A tryptophan flanked by prolines sits in a surface loop of the target, a 2Fe-2S iron-sulfur cluster-binding protein from Burkholderiales. Nearby lie a cysteine-bearing loop and a short acidic helix, and the binder is a helical miniprotein of 89 residues. All structures and binding outcomes here come from computation, and none has been measured.

Target sequence: MALPTRMTTFRIQIDGDAADIEADSETSLFAAMARAGVAWPVSCRNGTCRTCIARLRQGQVRYDIPWPGLSADEKEEGYCLPCVARPMADLVIARA

Starting binder sequence: SLLRRLLERFRELLEEVARDNPGLSVAAIHRRDPRFKEMDEVMGVMMELIEREGELEVLLEMARIFRENGFEDFARNMEEMYEYLRRAR

Co-folded model of the target and the binder:
């Protein structure tokens, strides 16, 4: 069966929040949260200031910018910046 | 200016954090020192002002401050953002 466009959505769960959020790989976590009415801290929205920082408990994200404001050890520990992160899988995130 | 005062506050916060957390990883500092979160907030306001006022060179000043205090990854991030934005002008 030929499908016109892949419409894969990922489920984003926030620890301590009842709402499940959906986003495709083209949508930042912050944009998906905003559409779902979930308030999340943000300031610069370009990945430098770290105000939005969160921790991934499950799943992976990617960035289209080369300068996300995370150290190498923070990336290894699962920290992410929802304002510029895009999902690559279903996610479980915690408020940092 | 407000941007210059915030840059001074940014410097003060990073110097204090570096002094009080020798040898710790960034992730450990982030978890234990609330001044790191305050620095994040100051940076957020600075980024808005840099964009609005066209003061891209402040990114390089922030990079120098990061590097002087041992935050090499963040210094490189600021330099990459500076180069990206400079070329877009």
């Amino acid at each position: 069966m030929a499908l016109p466009t892949r419409m894969t959505t990922f489920r984003i769960q926030i620890d301590g929040d009842a709402a499940d959020i959906e986003a495709d790989s083209e949508t930042s976590l912050f944009a998906a949260m905003a559409r779902a009415g979930v308030a999340w801290p943000v300031s610069c929205r370009n990945g430098t200031c770290r105000t939005c920082i969160a921790r991934l408990r499950q799943g992976q994200v990617r960035y289209d910018i080369p300068w996300p404001g995370l150290s190498a050890d923070e990336k290894e520990e699962g920290y992410c910046l929802p304002c510029v992160a895009r999902p690559m899988a279903d996610l479980v995130i915690a408020r940092a | 200016s407000l941007l210059r005062r915030l840059l001074e506050r940014f410097r003060e916060l990073l110097e204090e954090v570096a002094r009080d957390n020798p040898g710790l990883s960034v992730a450990a500092i982030h978890r234990r020192d609330p001044r790191f979160k305050e620095m994040d907030e100051v940076m957020g306001v600075m980024m808005e002002l840099i964009e609005r006022e066209g003061e891209l060179e402040v990114l390089l000043e922030m990079a120098r401050i990061f590097r002087e205090n041992g935050f090499e990854d963040f210094a490189r991030n600021m330099e990459e953002m500076y180069e990206y934005l400079r070329r877009a002008r």

Binder helix 2 faces the target's acidic helix, helix 3 follows the cysteine-bearing loop, and helix 5 lies along the loop holding W67. Every mutation is made in the binder, on the running best, which is initially the starting design.

The first variant is V26N, in helix 2. The valine rests against target S71 and E74, and its backbone hydrogen-bonds to target D73. As a result of V26N, predicted affinity decreases sharply. No reliable pose emerges, but a branched nonpolar side chain may fill this spot better than an amide.

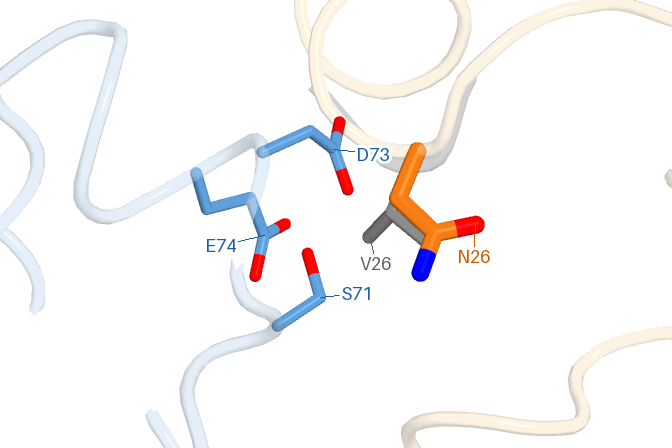
V26N near target S71, D73 and E74, with the old side chain gray, the new one orange and target residues blue. Dashes in these pictures mark polar contacts in a single prediction; the text follows the consensus of the predictions, so the two can differ.

D40W+N77Y alters helices 3 and 5. Binder D40 forms a salt bridge with target R50, while binder N77 touches target W67 and hydrogen-bonds to the backbone of P68. As far as modelled binding goes, the pair is detrimental. The placement is uncertain, and either bulky ring could be responsible, since each displaces a short polar partner of the target.

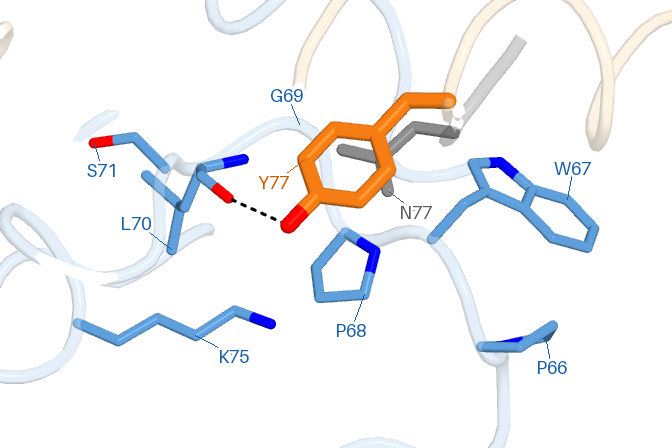
N77Y beside the target stretch from P66 to S71, and K75.

F36M replaces a helix 3 phenylalanine that leans on target R50. Should the binder carry F36M, its affinity is expected to fall steeply. The complex cannot be modelled with confidence, though a rigid ring may support the arginine better than a flexible methionine does.

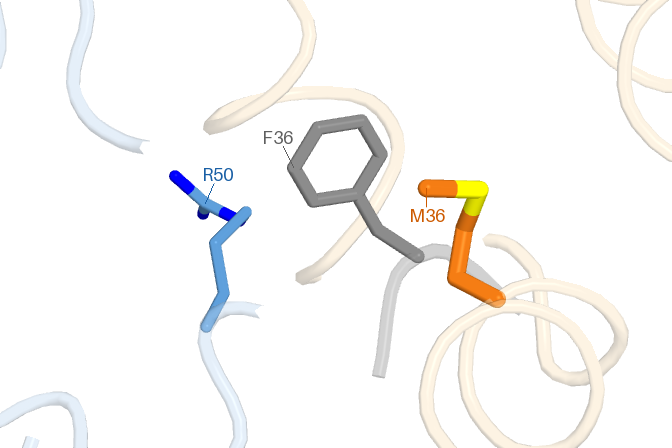
F36M next to target R50.

D40I changes the aspartate paired with target R50, this time alone. D40I greatly weakens predicted binding and leaves no dependable pose. Isoleucine cannot form a salt bridge, and neither can the earlier tryptophan, so the negative charge probably matters.

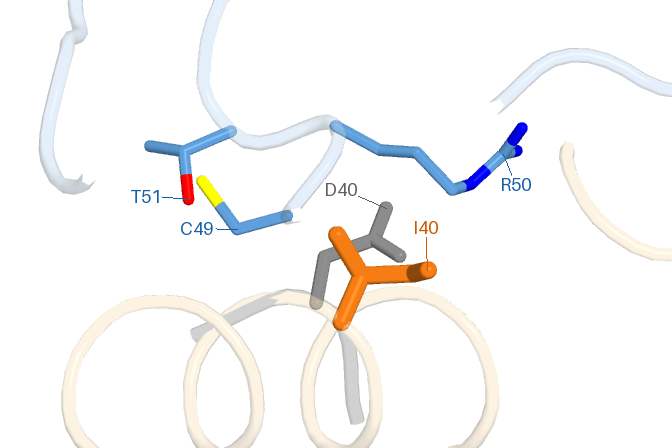
D40I laid onto the earlier design's pose, near target C49, R50 and T51.

G44A+M81F comes next. Binder G44, in helix 3, makes a backbone hydrogen bond to target S43, and binder M81, in helix 5, touches target N46, T48 and W67. The computed result is a gain in binding, and this variant becomes the running best.

A44 now meets target C49 in place of the bond to S43, and F81 keeps the methionine's partners. Elsewhere, binder E51 hydrogen-bonds to target N46, binder A27 and M43 reach target E74 and R50 respectively, and binder M47 leaves target C44. Alanine generally steadies a helix, and phenylalanine offers W67 an aromatic neighbor, so either mutation may contribute.

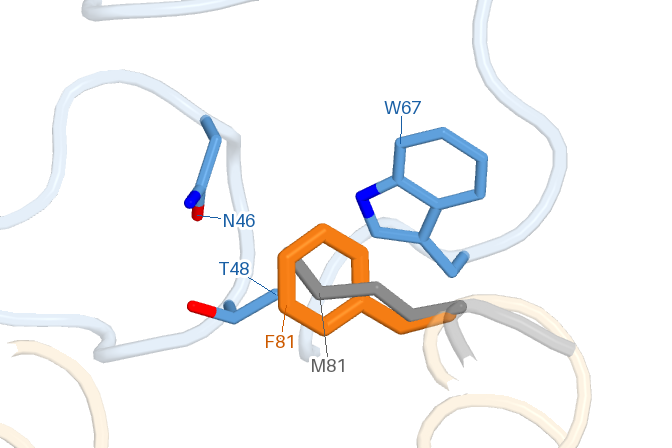
M81F among target N46, T48 and W67.

H30R+R31E changes adjacent residues of helix 2. Binder H30 lies against target I53 and Y79, and binder R31 forms a salt bridge with target E77 while sitting near the like charge of target R55. Against the target, the pair makes for a much worse predicted binder, with no trustworthy pose. A glutamate facing E77 could be repelled, but this variant cannot separate the two mutations.

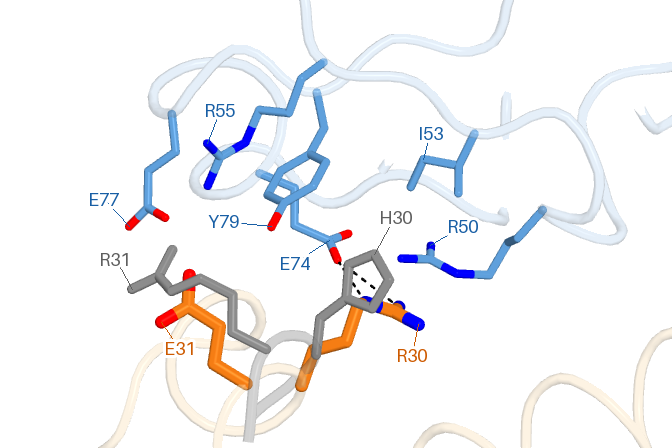
H30R+R31E amid target R50, I53, R55, E74, E77 and Y79.

M47L replaces a helix 3 methionine that touches target T48. As a result of M47L, predicted affinity increases, and the leucine is carried forward. It keeps T48 and also reaches target C49. A branched, less flexible hydrophobic side chain probably fits this loop more snugly.

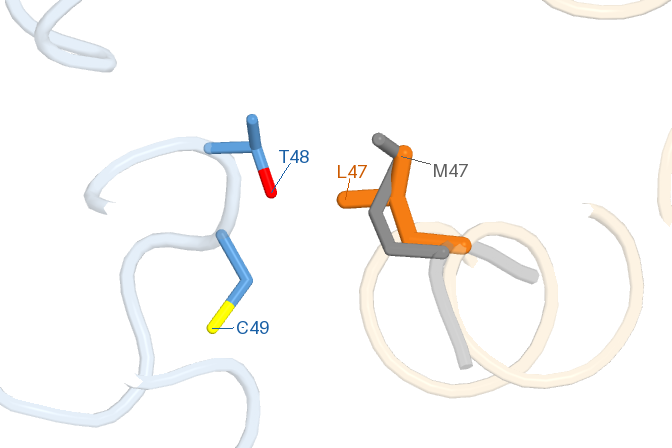
M47L against target T48 and C49.

V26N returns on this newer background, where the valine still touches target S71 and E74 and bonds through its backbone to target D73. For modelled binding, the mutation is strongly detrimental. This time a pose is available, in which asparagine keeps those contacts and adds a hydrogen bond to S71. The extra bond may not repay the cost of stripping water from an amide.

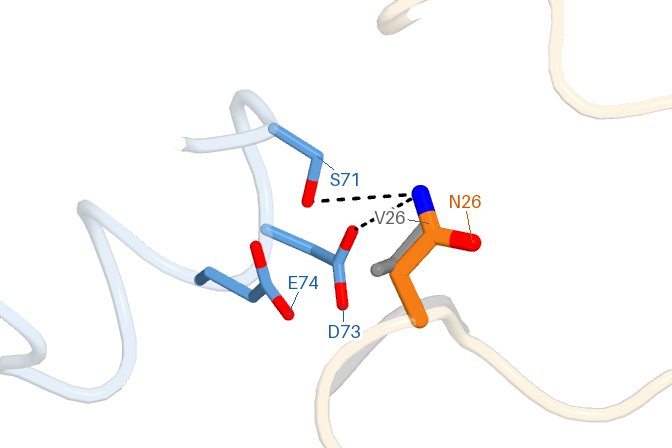
V26N with target S71, D73 and E74.

R31E+E41Y reverses the charge of the arginine between target E77 and R55, and replaces a helix 3 glutamate that has no steady target contact. Should the binder carry both, its affinity is predicted to fall a long way. Binder E31 pairs with target R55 and hydrogen-bonds to target Y79, while binder Y41 reaches target T51. These contacts look favorable, but both variants containing R31E fare badly, which suggests that the bridge to E77 is the more valuable one.

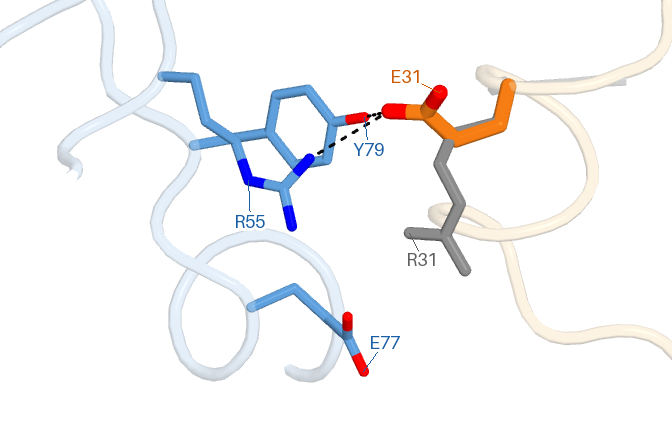
R31E among target R55, E77 and Y79.

H30R+M43H replaces the histidine against target I53 and Y79, along with a helix 3 methionine resting on target R50. The combination strengthens predicted binding and becomes the running best.

Binder R30 keeps I53 and Y79 and adds a salt bridge to target E74, despite approaching the positive R50. Binder H43 only grazes target T48, C49 and R50, and binder F74 loses target S71. Arginine suits the site in having both a long nonpolar stem and a charged tip, although its contribution is not isolated. Its success here also points to R31E as the likelier problem in H30R+R31E.

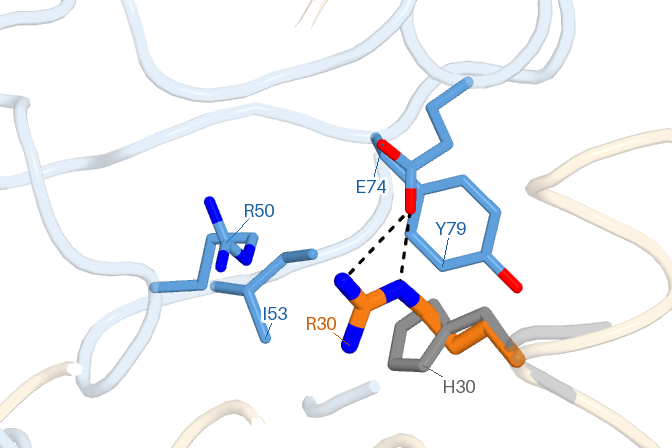
H30R among target R50, I53, E74 and Y79.

R30I+F36Y replaces that new arginine, with its bridge to target E74, and a phenylalanine that now only brushes E74. The computed result is a large loss of binding relative to the running best. No convincing pose is found. Removing the salt bridge is a plausible cause, but the tyrosine's added hydroxyl may also be unwelcome.

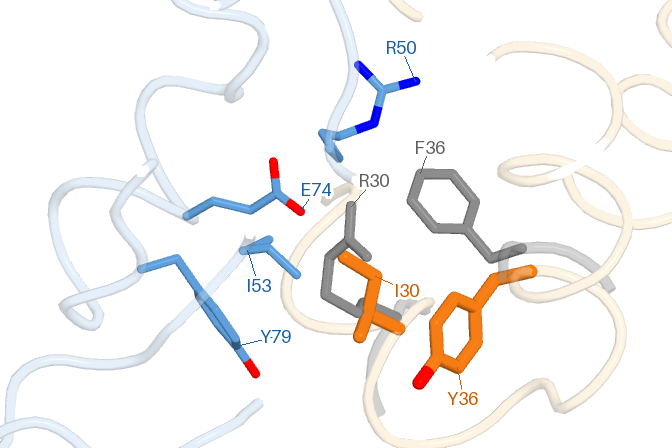
R30I+F36Y laid onto the earlier design's pose, near target R50, I53, E74 and Y79.

A27S+F81N makes two nonpolar positions polar. Binder A27, in helix 2, nestles against target E74 and E77 with a backbone hydrogen bond to target D73, and binder F81 touches target N46, T48 and W67. The pair makes for a far worse binder in the prediction. S27 adds hydrogen bonds to target D73 and E77 but loses E74, and N81 loses N46. Binder F74 regains target S71. The new bonds apparently do not offset the lost packing.

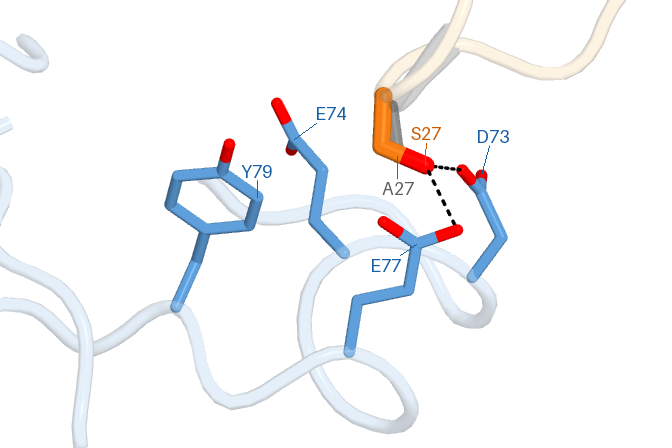
A27S beside target D73, E74, E77 and Y79.

A27L+A44S enlarges the alanine at the target's acidic helix and adds a hydroxyl to the one touching target C49. As a result, predicted affinity decreases steeply. L27 spreads across target D73, E74, E77 and Y79, and S44 trades C49 for hydrogen bonds to target S43 and T51. Meanwhile, binder R31 loses its bridge to target E77 and binder R30 loses target I53. Leucine may wedge helix 2 away from its partners, though the serine could share the blame.

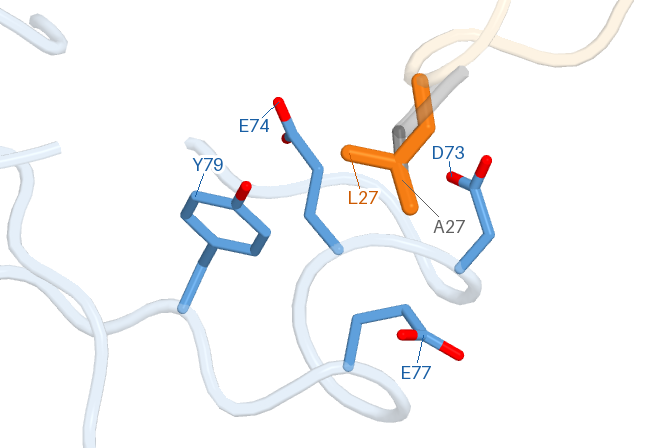
A27L beside target D73, E74, E77 and Y79.

E80P+F81W alters helix 5, where binder E80 lightly touches target P66 and W67 and binder F81 meets target N46, T48 and W67. As far as predicted binding goes, the pair is detrimental. W81 keeps the same partners, P80 skims W67, and binder D73 comes close to the like-charged target D73. Proline lacks the backbone hydrogen a helix needs and may distort helix 5, so the tryptophan cannot be judged alone.

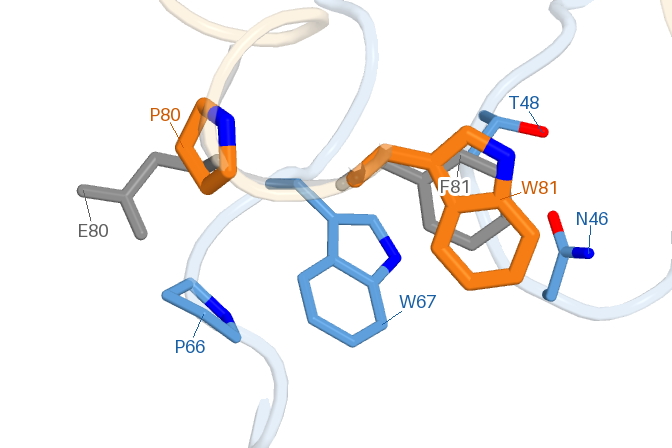
E80P+F81W near target N46, T48, P66 and W67.

A27M+R31I replaces the alanine against target E74 and E77 and the arginine that bridges to E77. Should the binder carry both, its affinity is expected to drop greatly. The pose is unresolved, but added bulk at 27 and a lost positive charge at 31 both echo earlier losses.

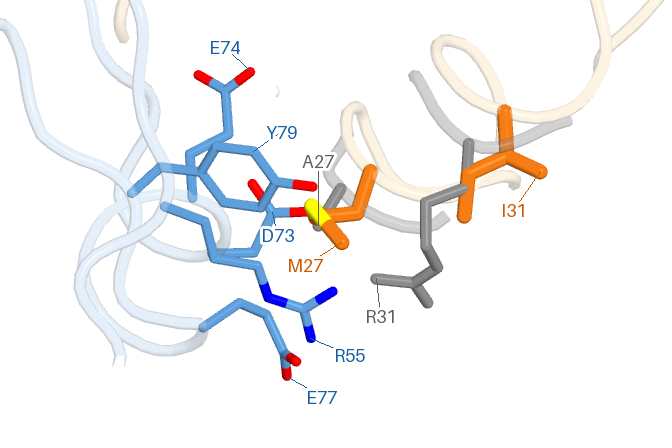
A27M+R31I near target R55, D73, E74, E77 and Y79.

Y84M replaces a helix 5 tyrosine lying against target W67. Y84M weakens modelled binding by a wide margin. Methionine still touches W67, and binder E80 and F74 gain contact with target W67 and S71 respectively, but binder N77 loses a hydrogen bond to the backbone of target L70. An aromatic ring probably holds the tryptophan, and with it the loop, more firmly.

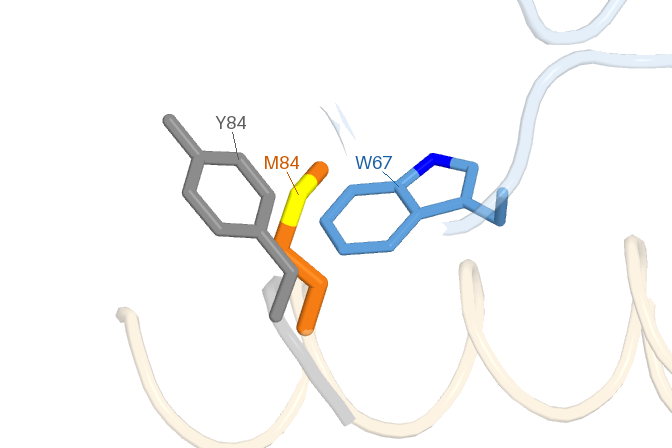
Y84M against target W67.

A27F+L47Y puts rings in place of the alanine at the target's acidic helix and the leucine on target T48 and C49. The computed result is a heavy loss of binding relative to the running best. With no credible pose, crowding at either position is only an inference.

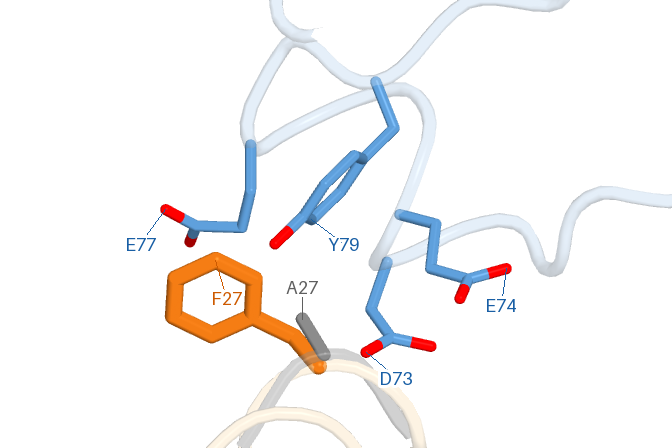
A27F near target D73, E74, E77 and Y79.

V26Q+F81N substitutes amides for the valine on target S71 and E74 and the phenylalanine on target N46, T48 and W67. The pair makes for a much worse predicted binder. Q26 keeps the valine's contacts, but N81 retains only T48. Binder N77 loses its bonds to the backbone of target P68 and L70, although binder H43 gains one to target R50. Both positions seem to prefer nonpolar side chains, in line with V26N and A27S+F81N.

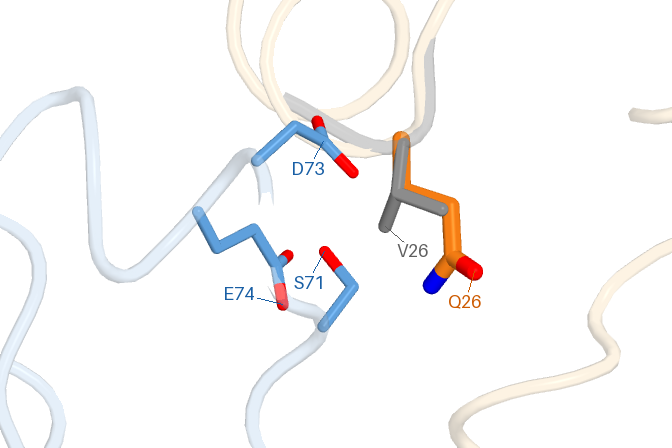
V26Q with target S71, D73 and E74.

A27W alone replaces the alanine that touches target E74 and E77 and bonds through its backbone to target D73. As a result of A27W, predicted affinity decreases sharply, and no reliable pose remains. This mutation isolates position 27 and suggests that the close backbone approach leaves little room for bulk.

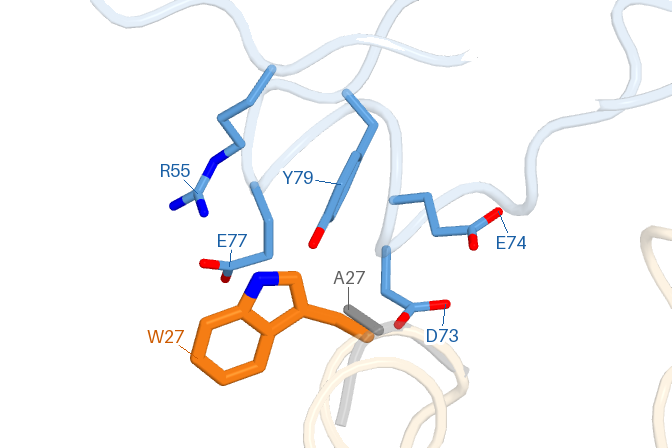
A27W near target R55, D73, E74, E77 and Y79.

The best design overall carries H30R+M43H+G44A+M47L+M81F. It is predicted to bind far better than the starting design, with a confidently modelled interface.

Final binder sequence: SLLRRLLERFRELLEEVARDNPGLSVAAIRRRDPRFKEMDEVHAVMLELIEREGELEVLLEMARIFRENGFEDFARNMEEFYEYLRRAR

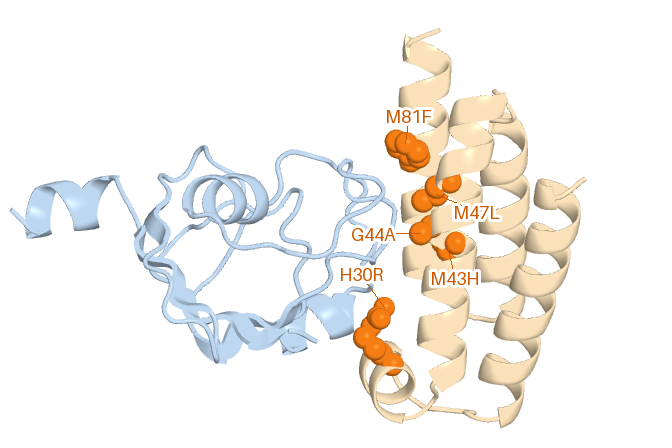
The whole final complex, with the target pale blue, the binder pale orange and side chains that differ from the start as orange spheres.

At the target's acidic helix, the predictions favor valine at binder position 26 and alanine at 27, whose backbones bond to target D73, followed by arginines at 30 and 31 to pair with target E74 and E77. Along the cysteine-bearing loop, they favor aspartate at 40 for target R50, alanine at 44 against C49 and leucine at 47 across T48 and C49. Phenylalanine is preferred at 36, while the value of histidine at 43 is unresolved.

Around target W67, they favor aromatic binder residues at 81 and 84, with asparagine at 77 bonding to the loop's backbone. Binder D73 and F74 also carry the interface there, but are never varied.

The predictions discourage amides at 26 and 81, bulk at 27, and loss of the charges at 31 and 40, and they give reason for caution about proline in helix 5. Several of these conclusions rest on paired mutations. Across the variants, extra hydrogen bonds count for little when they come at the expense of close nonpolar packing or an existing salt bridge.